Scientist: The target is ferrous iron transport protein A from Alteromonadaceae: MSLDEIATGQKAQILSLNGLPRTMRKKLMSLGILPNTTLTIVRRAPLGDPIQVSAPGINLALSNGQAKAIEVDSL

The starting design is a 71-residue minibinder: GDVDVEDSENEVYVYTQAEIEEAHRLMEEVIALKRNSGKDKKARKKIRRIMRYLRRYNPPYYRVAKKFLAQ

Structure prediction before any mutation:
Amino acid sequence: MSLDEIATGQKAQILSLNGLPRTMRKKLMSLGILPNTTLTIVRRAPLGDPIQVSAPGINLALSNGQAKAIEVDSL
Amino acid sequence: GDVDVEDSENEVYVYTQAEIEEAHRLMEEVIALKRNSGKDKKARKKIRRIMRYLRRYNPPYYRVAKKFLAQ
């Protein structure tokens, strides 16, 4: 499933970043966000986009389109 | 750095919790000002201030707020 399908407050484990543009994928990996990293959907902005996503030591703002490109397992 | 709205789809944005809280609050305020437009001149001026801030400091929130305002 994709990260945009994970409910607010829930956790997901990254399976693949291959759906992202190469530059974005490399940047996330340089920040330590890799396959097997656990993400938390912290909340969605008032219009449903962007999504605040937490990883260890990092807060990200992702668009719904970016989240759709991240393959995950729900936890 | 300053990033155009179109470029924000390919960028990774990392924020402190405080920065995200502020952007979230500001987006809520833009929505409320637009919907409650009984104070049109004052509301529009405040929206412009907020959008200028978001464009500079939180492009992901700016992009979405801009799309909302264009509806």
């Amino acid at each position: 499933m994709s990260l945009d399908e994970i409910a607010t407050g829930q956790k997901a484990q990254i399976l693949s970043l291959n759906g992202l543009p190469r530059t974005m994928r490399k940047k996330l990996m340089s920040l330590g966000i890799l396959p097997n990293t656990t993400l938390t959907i912290v909340r969605r902005a008032p219009l449903g986009d962007p999504i605040q996503v937490s990883a260890p030591g990092i807060n990200l703002a992702l668009s719904n389109g970016q989240a759709k490109a991240i393959e995950v397992d729900s936890l | 750095g300053d990033v155009d709205v179109e470029d924000s789809e390919n960028e990774v944005y990392v924020y402190t919790q405080a920065e995200i809280e502020e952007a979230h609050r500001l987006m809520e305020e833009v929505i409320a000002l637009k919907r409650n437009s009984g104070k049109d001149k004052k509301a529009r001026k405040k929206i412009r201030r907020i959008m200028r801030y978001l464009r500079r400091y939180n492009p992901p929130y700016y992009r979405v707020a801009k799309k909302f305002l264009a509806q």

Where do they meet?

Colleague: A binder strand pairs with the target strand carrying N59 and A61, while the binder's first and third helices gather around the target loop from A45 to P50. The structures and binding changes here are computational predictions, not experimental observations.

Scientist: The first trial is Q to N at position 17, in the first helix, where glutamine hydrogen-bonds to target Q52. What happens?

Colleague: The prediction is essentially unchanged, so the starting design remains the baseline. Asparagine hydrogen-bonds to target Q52 and N59, suggesting that either amide suits this polar spot.

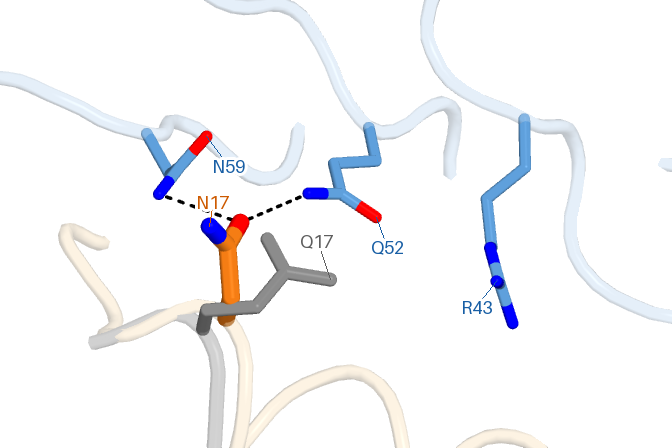
Q to N at position 17 near target R43, Q52 and N59, with the old side chain gray, the new one orange and target residues blue. Dashes in these pictures mark polar contacts in a single prediction; some don't hold up in repeat predictions, and the text doesn't count them.

Scientist: What about I to E at position 20? That helix residue rests against target Q52 and N59.

Colleague: It comes out level and is not kept. Glutamate touches only target Q52. Binder H24 gains a hydrogen bond to target R43 while binder Q17 loses its own, so the changes may cancel.

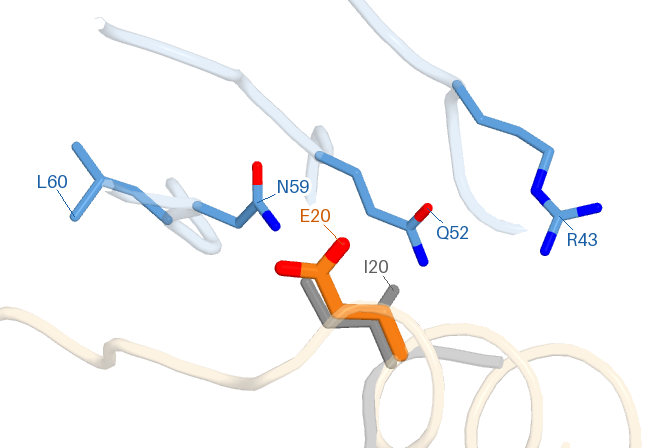
I to E at position 20, with target R43, Q52, N59 and L60.

Scientist: Take E to Q at position 9 with V to F at position 14. The loop glutamate hydrogen-bonds to target S63 and, through backbone, Q66; the strand valine touches target I58.

Colleague: The pair is predicted to destabilize the complex and is dropped. Phenylalanine reaches target K27, L31, I58 and L60, but glutamine finds no lasting partner. The lost bonds may outweigh the added packing, though neither replacement is isolated.

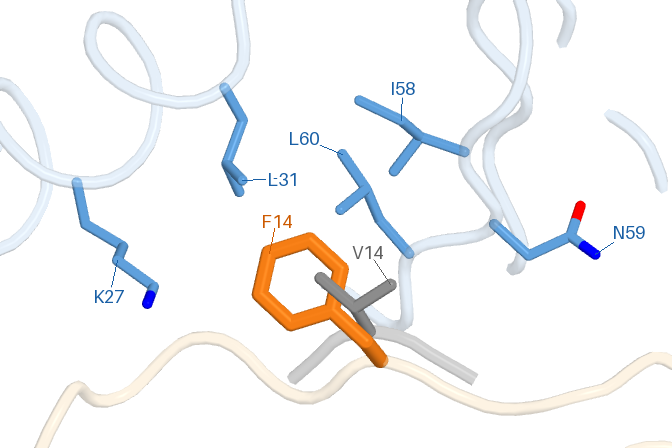
V to F at position 14, with target K27, L31, I58 and L60.

Scientist: And H to W at position 24 with M to Q at position 27, both in the first helix? Histidine meets target R43, A45 and P46; methionine meets target A45, P46 and L47.

Colleague: Together they come out ahead in the prediction and become the baseline. Tryptophan keeps histidine's neighbours and hydrogen-bonds to the backbone of target R44. Glutamine lies against target P46 and L47, bonding to the latter's backbone. Satisfying exposed backbone groups plausibly helps, but the credit belongs to the pair.

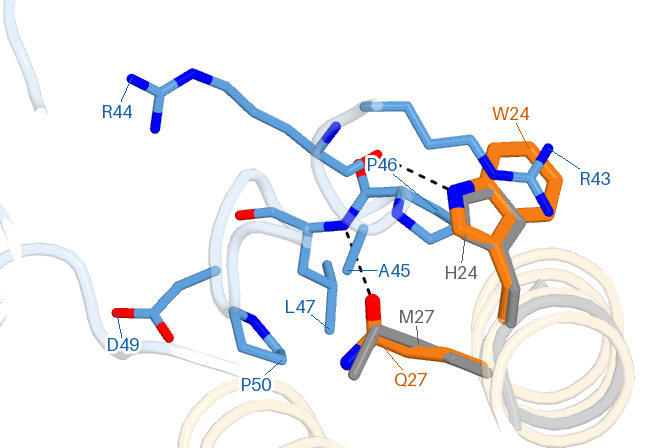
H to W at position 24 and M to Q at position 27, with target R43 through L47.

Scientist: How about Q to H at position 27 with Y to V at position 61? Glutamine has that backbone bond, and the tyrosine, in the third helix, contacts target A45 and P50.

Colleague: This falls far behind in the prediction, so the baseline stands. Histidine still touches target P46 and L47 but lacks the bond, and valine reaches only target P50. Either loss could matter, even though binder W24 adds contact with target R44 and P50.

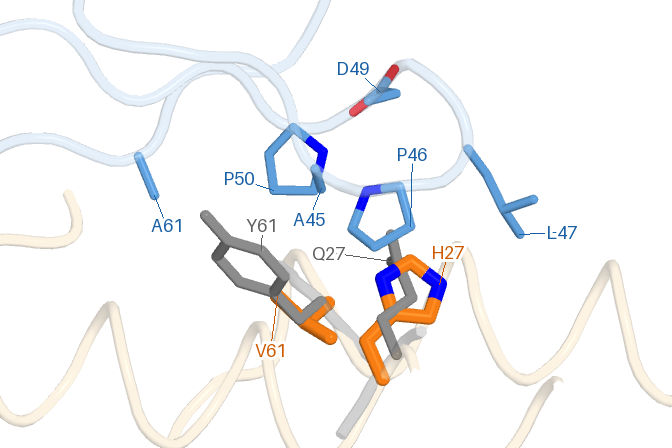
Q to H at position 27 and Y to V at position 61, with target A45, P46, L47 and P50.

Scientist: Consider N to F at position 10 with Y to N at position 15. The loop asparagine touches target P21; the strand tyrosine pairs backbones with target N59 and leans on target A61.

Colleague: They are predicted to destabilize the complex greatly and are discarded. Phenylalanine still meets target P21. The new asparagine keeps the strand pairing but leaves target A61. It and binder Y61 now hydrogen-bond to target Q52, while binder Q17 lets go. Polar bonds may substitute poorly for aromatic packing, although position 10 could contribute.

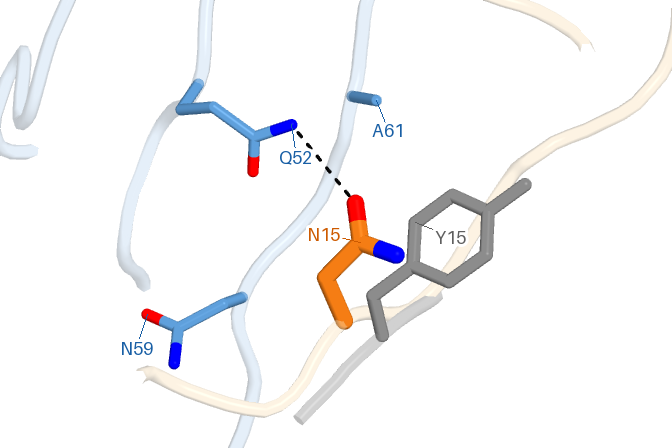
Y to N at position 15, with target Q52, N59 and A61.

Scientist: What of V to M at position 14 with E to F at position 21? Valine contacts target I58, and the helix glutamate only grazes target R43.

Colleague: There is little predicted difference, and neither is kept. Methionine extends to target L31 and L60 as well, phenylalanine stays peripheral, and binder I20 loses target N59. Wider hydrophobic contact apparently guarantees no gain.

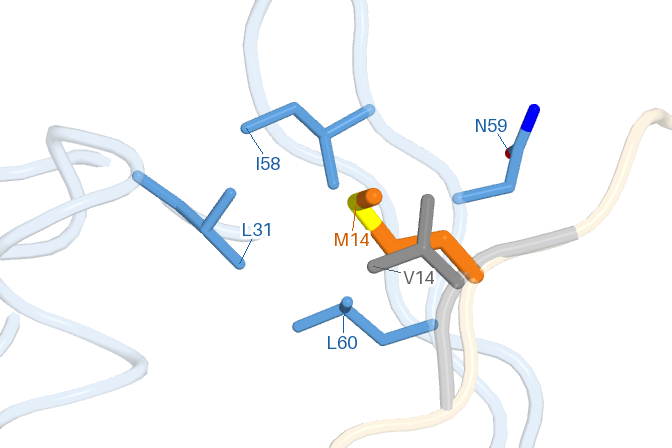
V to M at position 14, with target L31, I58 and L60.

Scientist: And E to Q at position 21, starting from that same glancing contact with target R43?

Colleague: The prediction is about even, leaving the baseline alone. Glutamine also just skims the arginine, probably too loosely for charge to matter.

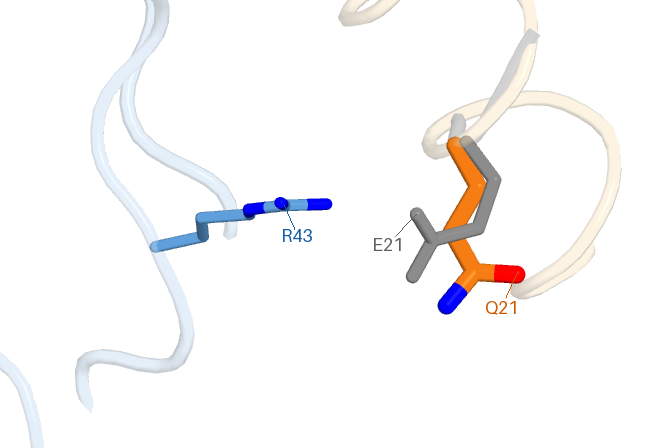
E to Q at position 21, with target R43.

Scientist: Then E to A at position 28, where the helix glutamate sits against target P46?

Colleague: That is predicted to stabilize the complex and joins the baseline. Alanine touches the same proline, so the contacts don't explain the gain. Perhaps it avoids the cost of stripping water from a charge beside a nonpolar ring; alanine also favors helices.

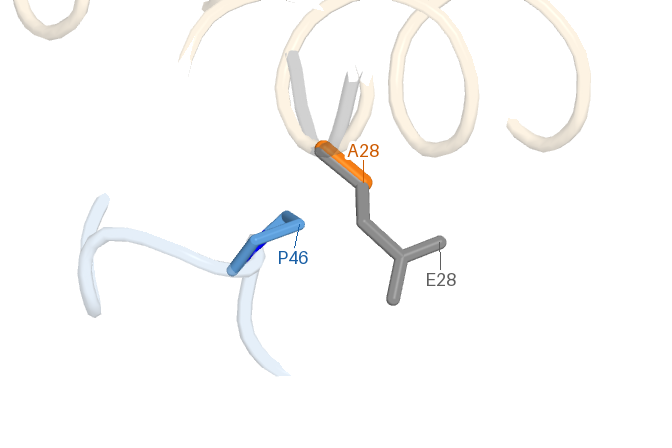
E to A at position 28, with target P46.

Scientist: What does Y to E at position 61 do? Tyrosine covers target A45 and P50.

Colleague: It comes out far behind in the prediction and is set aside. Glutamate retains only target P50. Binder W24 trades its bond to target R44 for packing, and binder P60 loses target A61. A new salt bridge from binder E21 to target R43 doesn't compensate. A charge probably suits this nonpolar patch poorly.

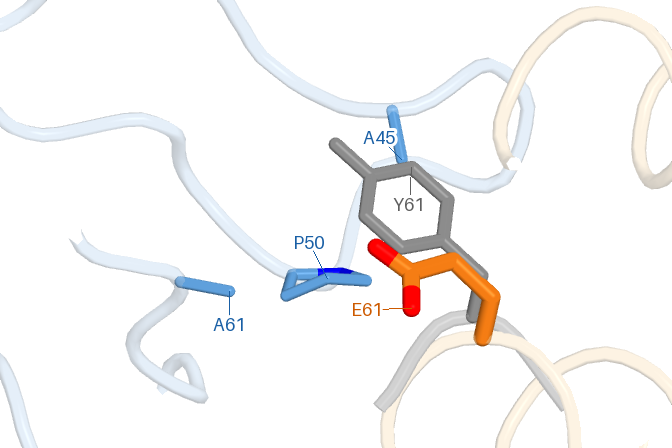
Y to E at position 61, with target A45, P50 and A61.

Scientist: Suppose we take Y to F at both positions 15 and 61. The first tyrosine meets target N59 and A61, the second target A45 and P50.

Colleague: A large destabilization is predicted, so both tyrosines stay. The phenylalanines preserve those contacts, binder E21 forms a salt bridge with target R43, and binder W24 nestles against target R44. None of this explains the loss. At least one hydroxyl seems important, but this trial cannot say which.

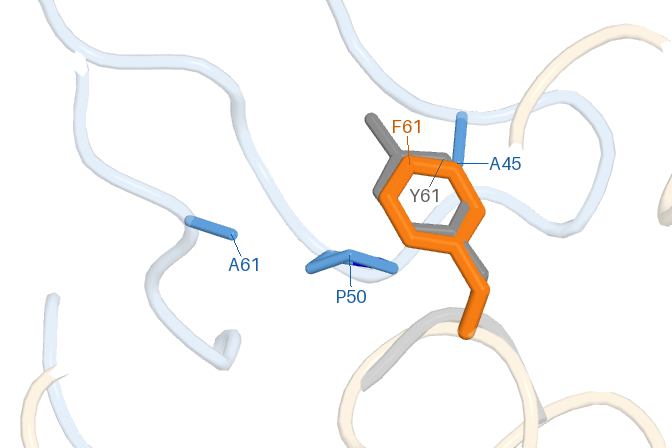
Y to F at position 61, with target A45, P50 and A61.

Scientist: How does Q to E at position 27 fare? Glutamine touches target P46 and L47 and bonds to the latter's backbone.

Colleague: It lands far behind in the prediction and is rejected. Glutamate shows the same contacts, including the hydrogen bond, so charge is the likely cause, through partial burial or repulsion from target D49.

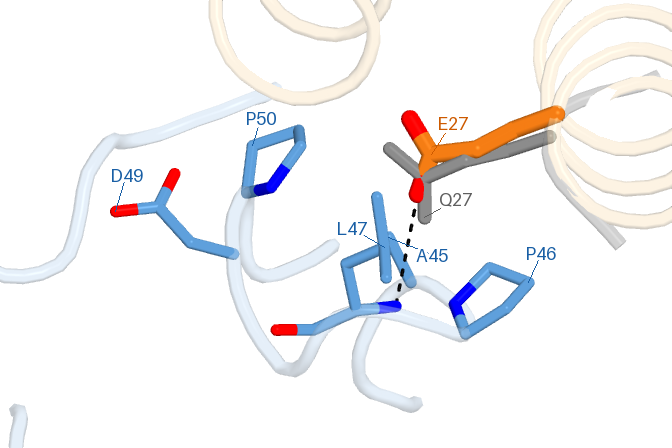
Q to E at position 27, with target P46, L47 and D49.

Scientist: And I to F at position 20, where isoleucine contacts target Q52 and N59?

Colleague: This replacement comes out ahead in the prediction and is carried forward. Phenylalanine keeps those neighbours and adds target L60 and A61, although binder E11 loses a backbone hydrogen bond to target Q66. The broad ring probably covers the target strand more fully.

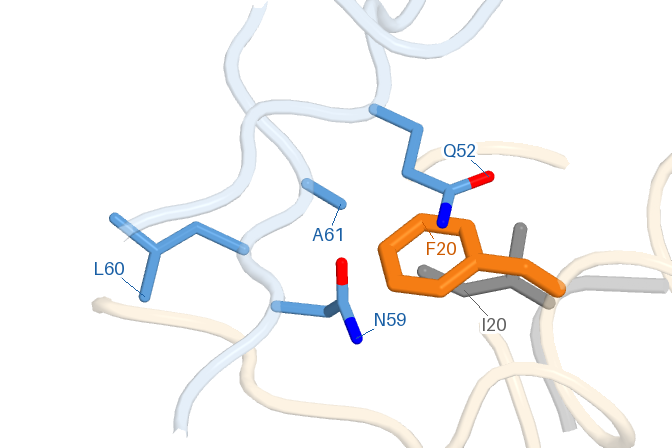
I to F at position 20, with target Q52, N59, L60 and A61.

Scientist: What about Q to L at position 27, replacing the amide that touches target P46 and bonds to target L47?

Colleague: It is predicted to destabilize the complex, so glutamine stays. Leucine touches only target P46, which binder A28 and I31 no longer reach, though binder V64 gains target P50. Its side chain cannot hydrogen-bond, which may leave the target loop less well seated.

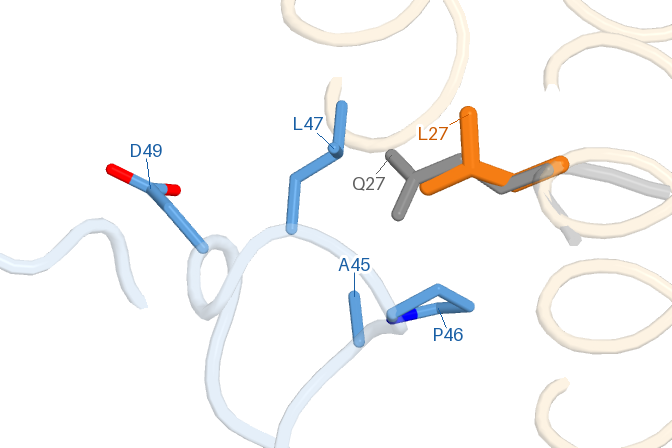
Q to L at position 27, with target P46 and L47.

Scientist: Now pair Y to W at position 13 with Q to L at position 27. The strand tyrosine pairs backbones with target A61, while glutamine holds target P46 and L47.

Colleague: The combination comes out behind in the prediction and is dropped. Tryptophan preserves the pairing, and the loop contacts change just as with leucine alone. The larger ring seems to offer no rescue.

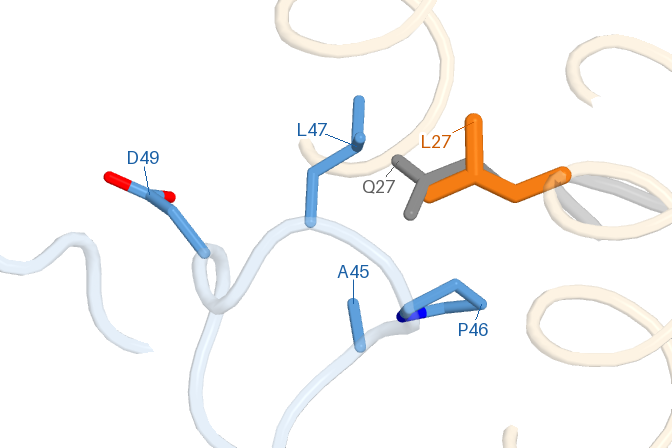
Q to L at position 27, with target A45, P46, L47 and D49.

Scientist: What happens with Y to V at position 61 alone, given tyrosine's contacts with target A45 and P50?

Colleague: The model predicts strong destabilization, and the baseline holds. Valine merely brushes target D49 and P50, and the binder shifts. Binder Y15 and F20 reach target P50, but binder Y13 loses its strand pairing, and binder E9 and V12 lose contacts too. Tyrosine may help set the whole binder's orientation.

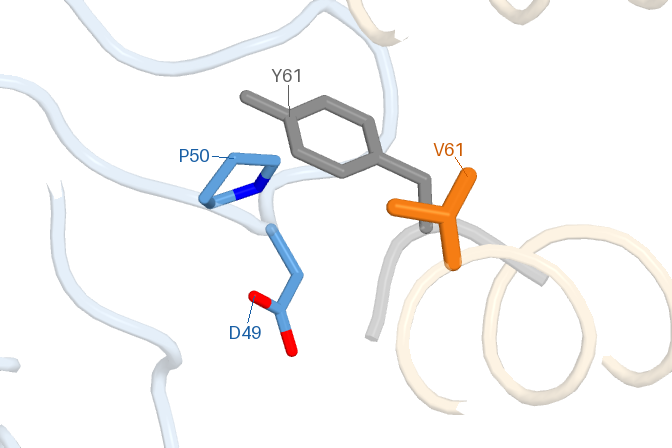
Y to V at position 61, with the old binder laid onto the new pose beside target D49 and P50.

Scientist: And Y to F at position 15 alone? Tyrosine pairs with target N59 and rests on target A61.

Colleague: The prediction hardly moves, so the baseline is retained. Phenylalanine keeps both interactions, suggesting this hydroxyl is dispensable. That points to position 61 in the earlier double phenylalanine trial, although that baseline lacked binder F20.

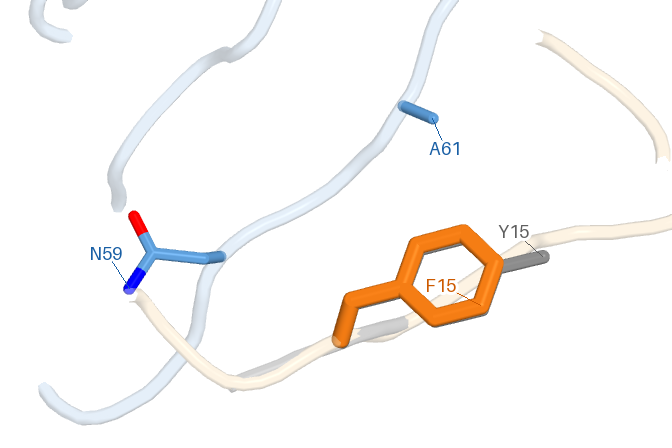
Y to F at position 15, with target N59 and A61.

Scientist: Which design is best overall?

Colleague: The one carrying F20, W24, Q27 and A28, which comes out far ahead of the start, with a confidently predicted interface: GDVDVEDSENEVYVYTQAEFEEAWRLQAEVIALKRNSGKDKKARKKIRRIMRYLRRYNPPYYRVAKKFLAQ

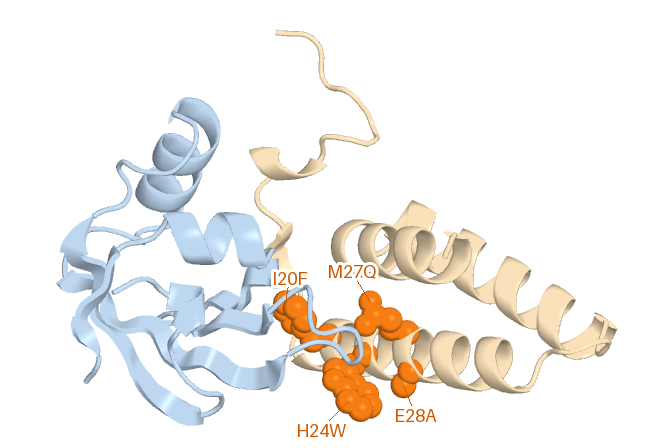
The final complex, with the target pale blue, the binder pale orange and side chains that differ from the start as orange spheres.

Scientist: So what does this target want from a binder?

Colleague: Along the target strand, the predictions favor backbone pairing through binder positions 13 and 15, with an aromatic ring at 20 and probably at 15. Around the target loop, they favor binder W24 together with Q27, both bonding to backbone, a small nonpolar residue at 28, and tyrosine at 61, apparently including its hydroxyl. Binder I31, V64 and F68 surround target L47, and binder R63 forms a salt bridge with target D49, though those positions are untested.

The replacements at binder positions 14, 17 and 21 bring no evident gain. The predictions argue against a negative charge or a purely hydrophobic leucine at binder position 27, and against shrinking or charging the side chain at 61.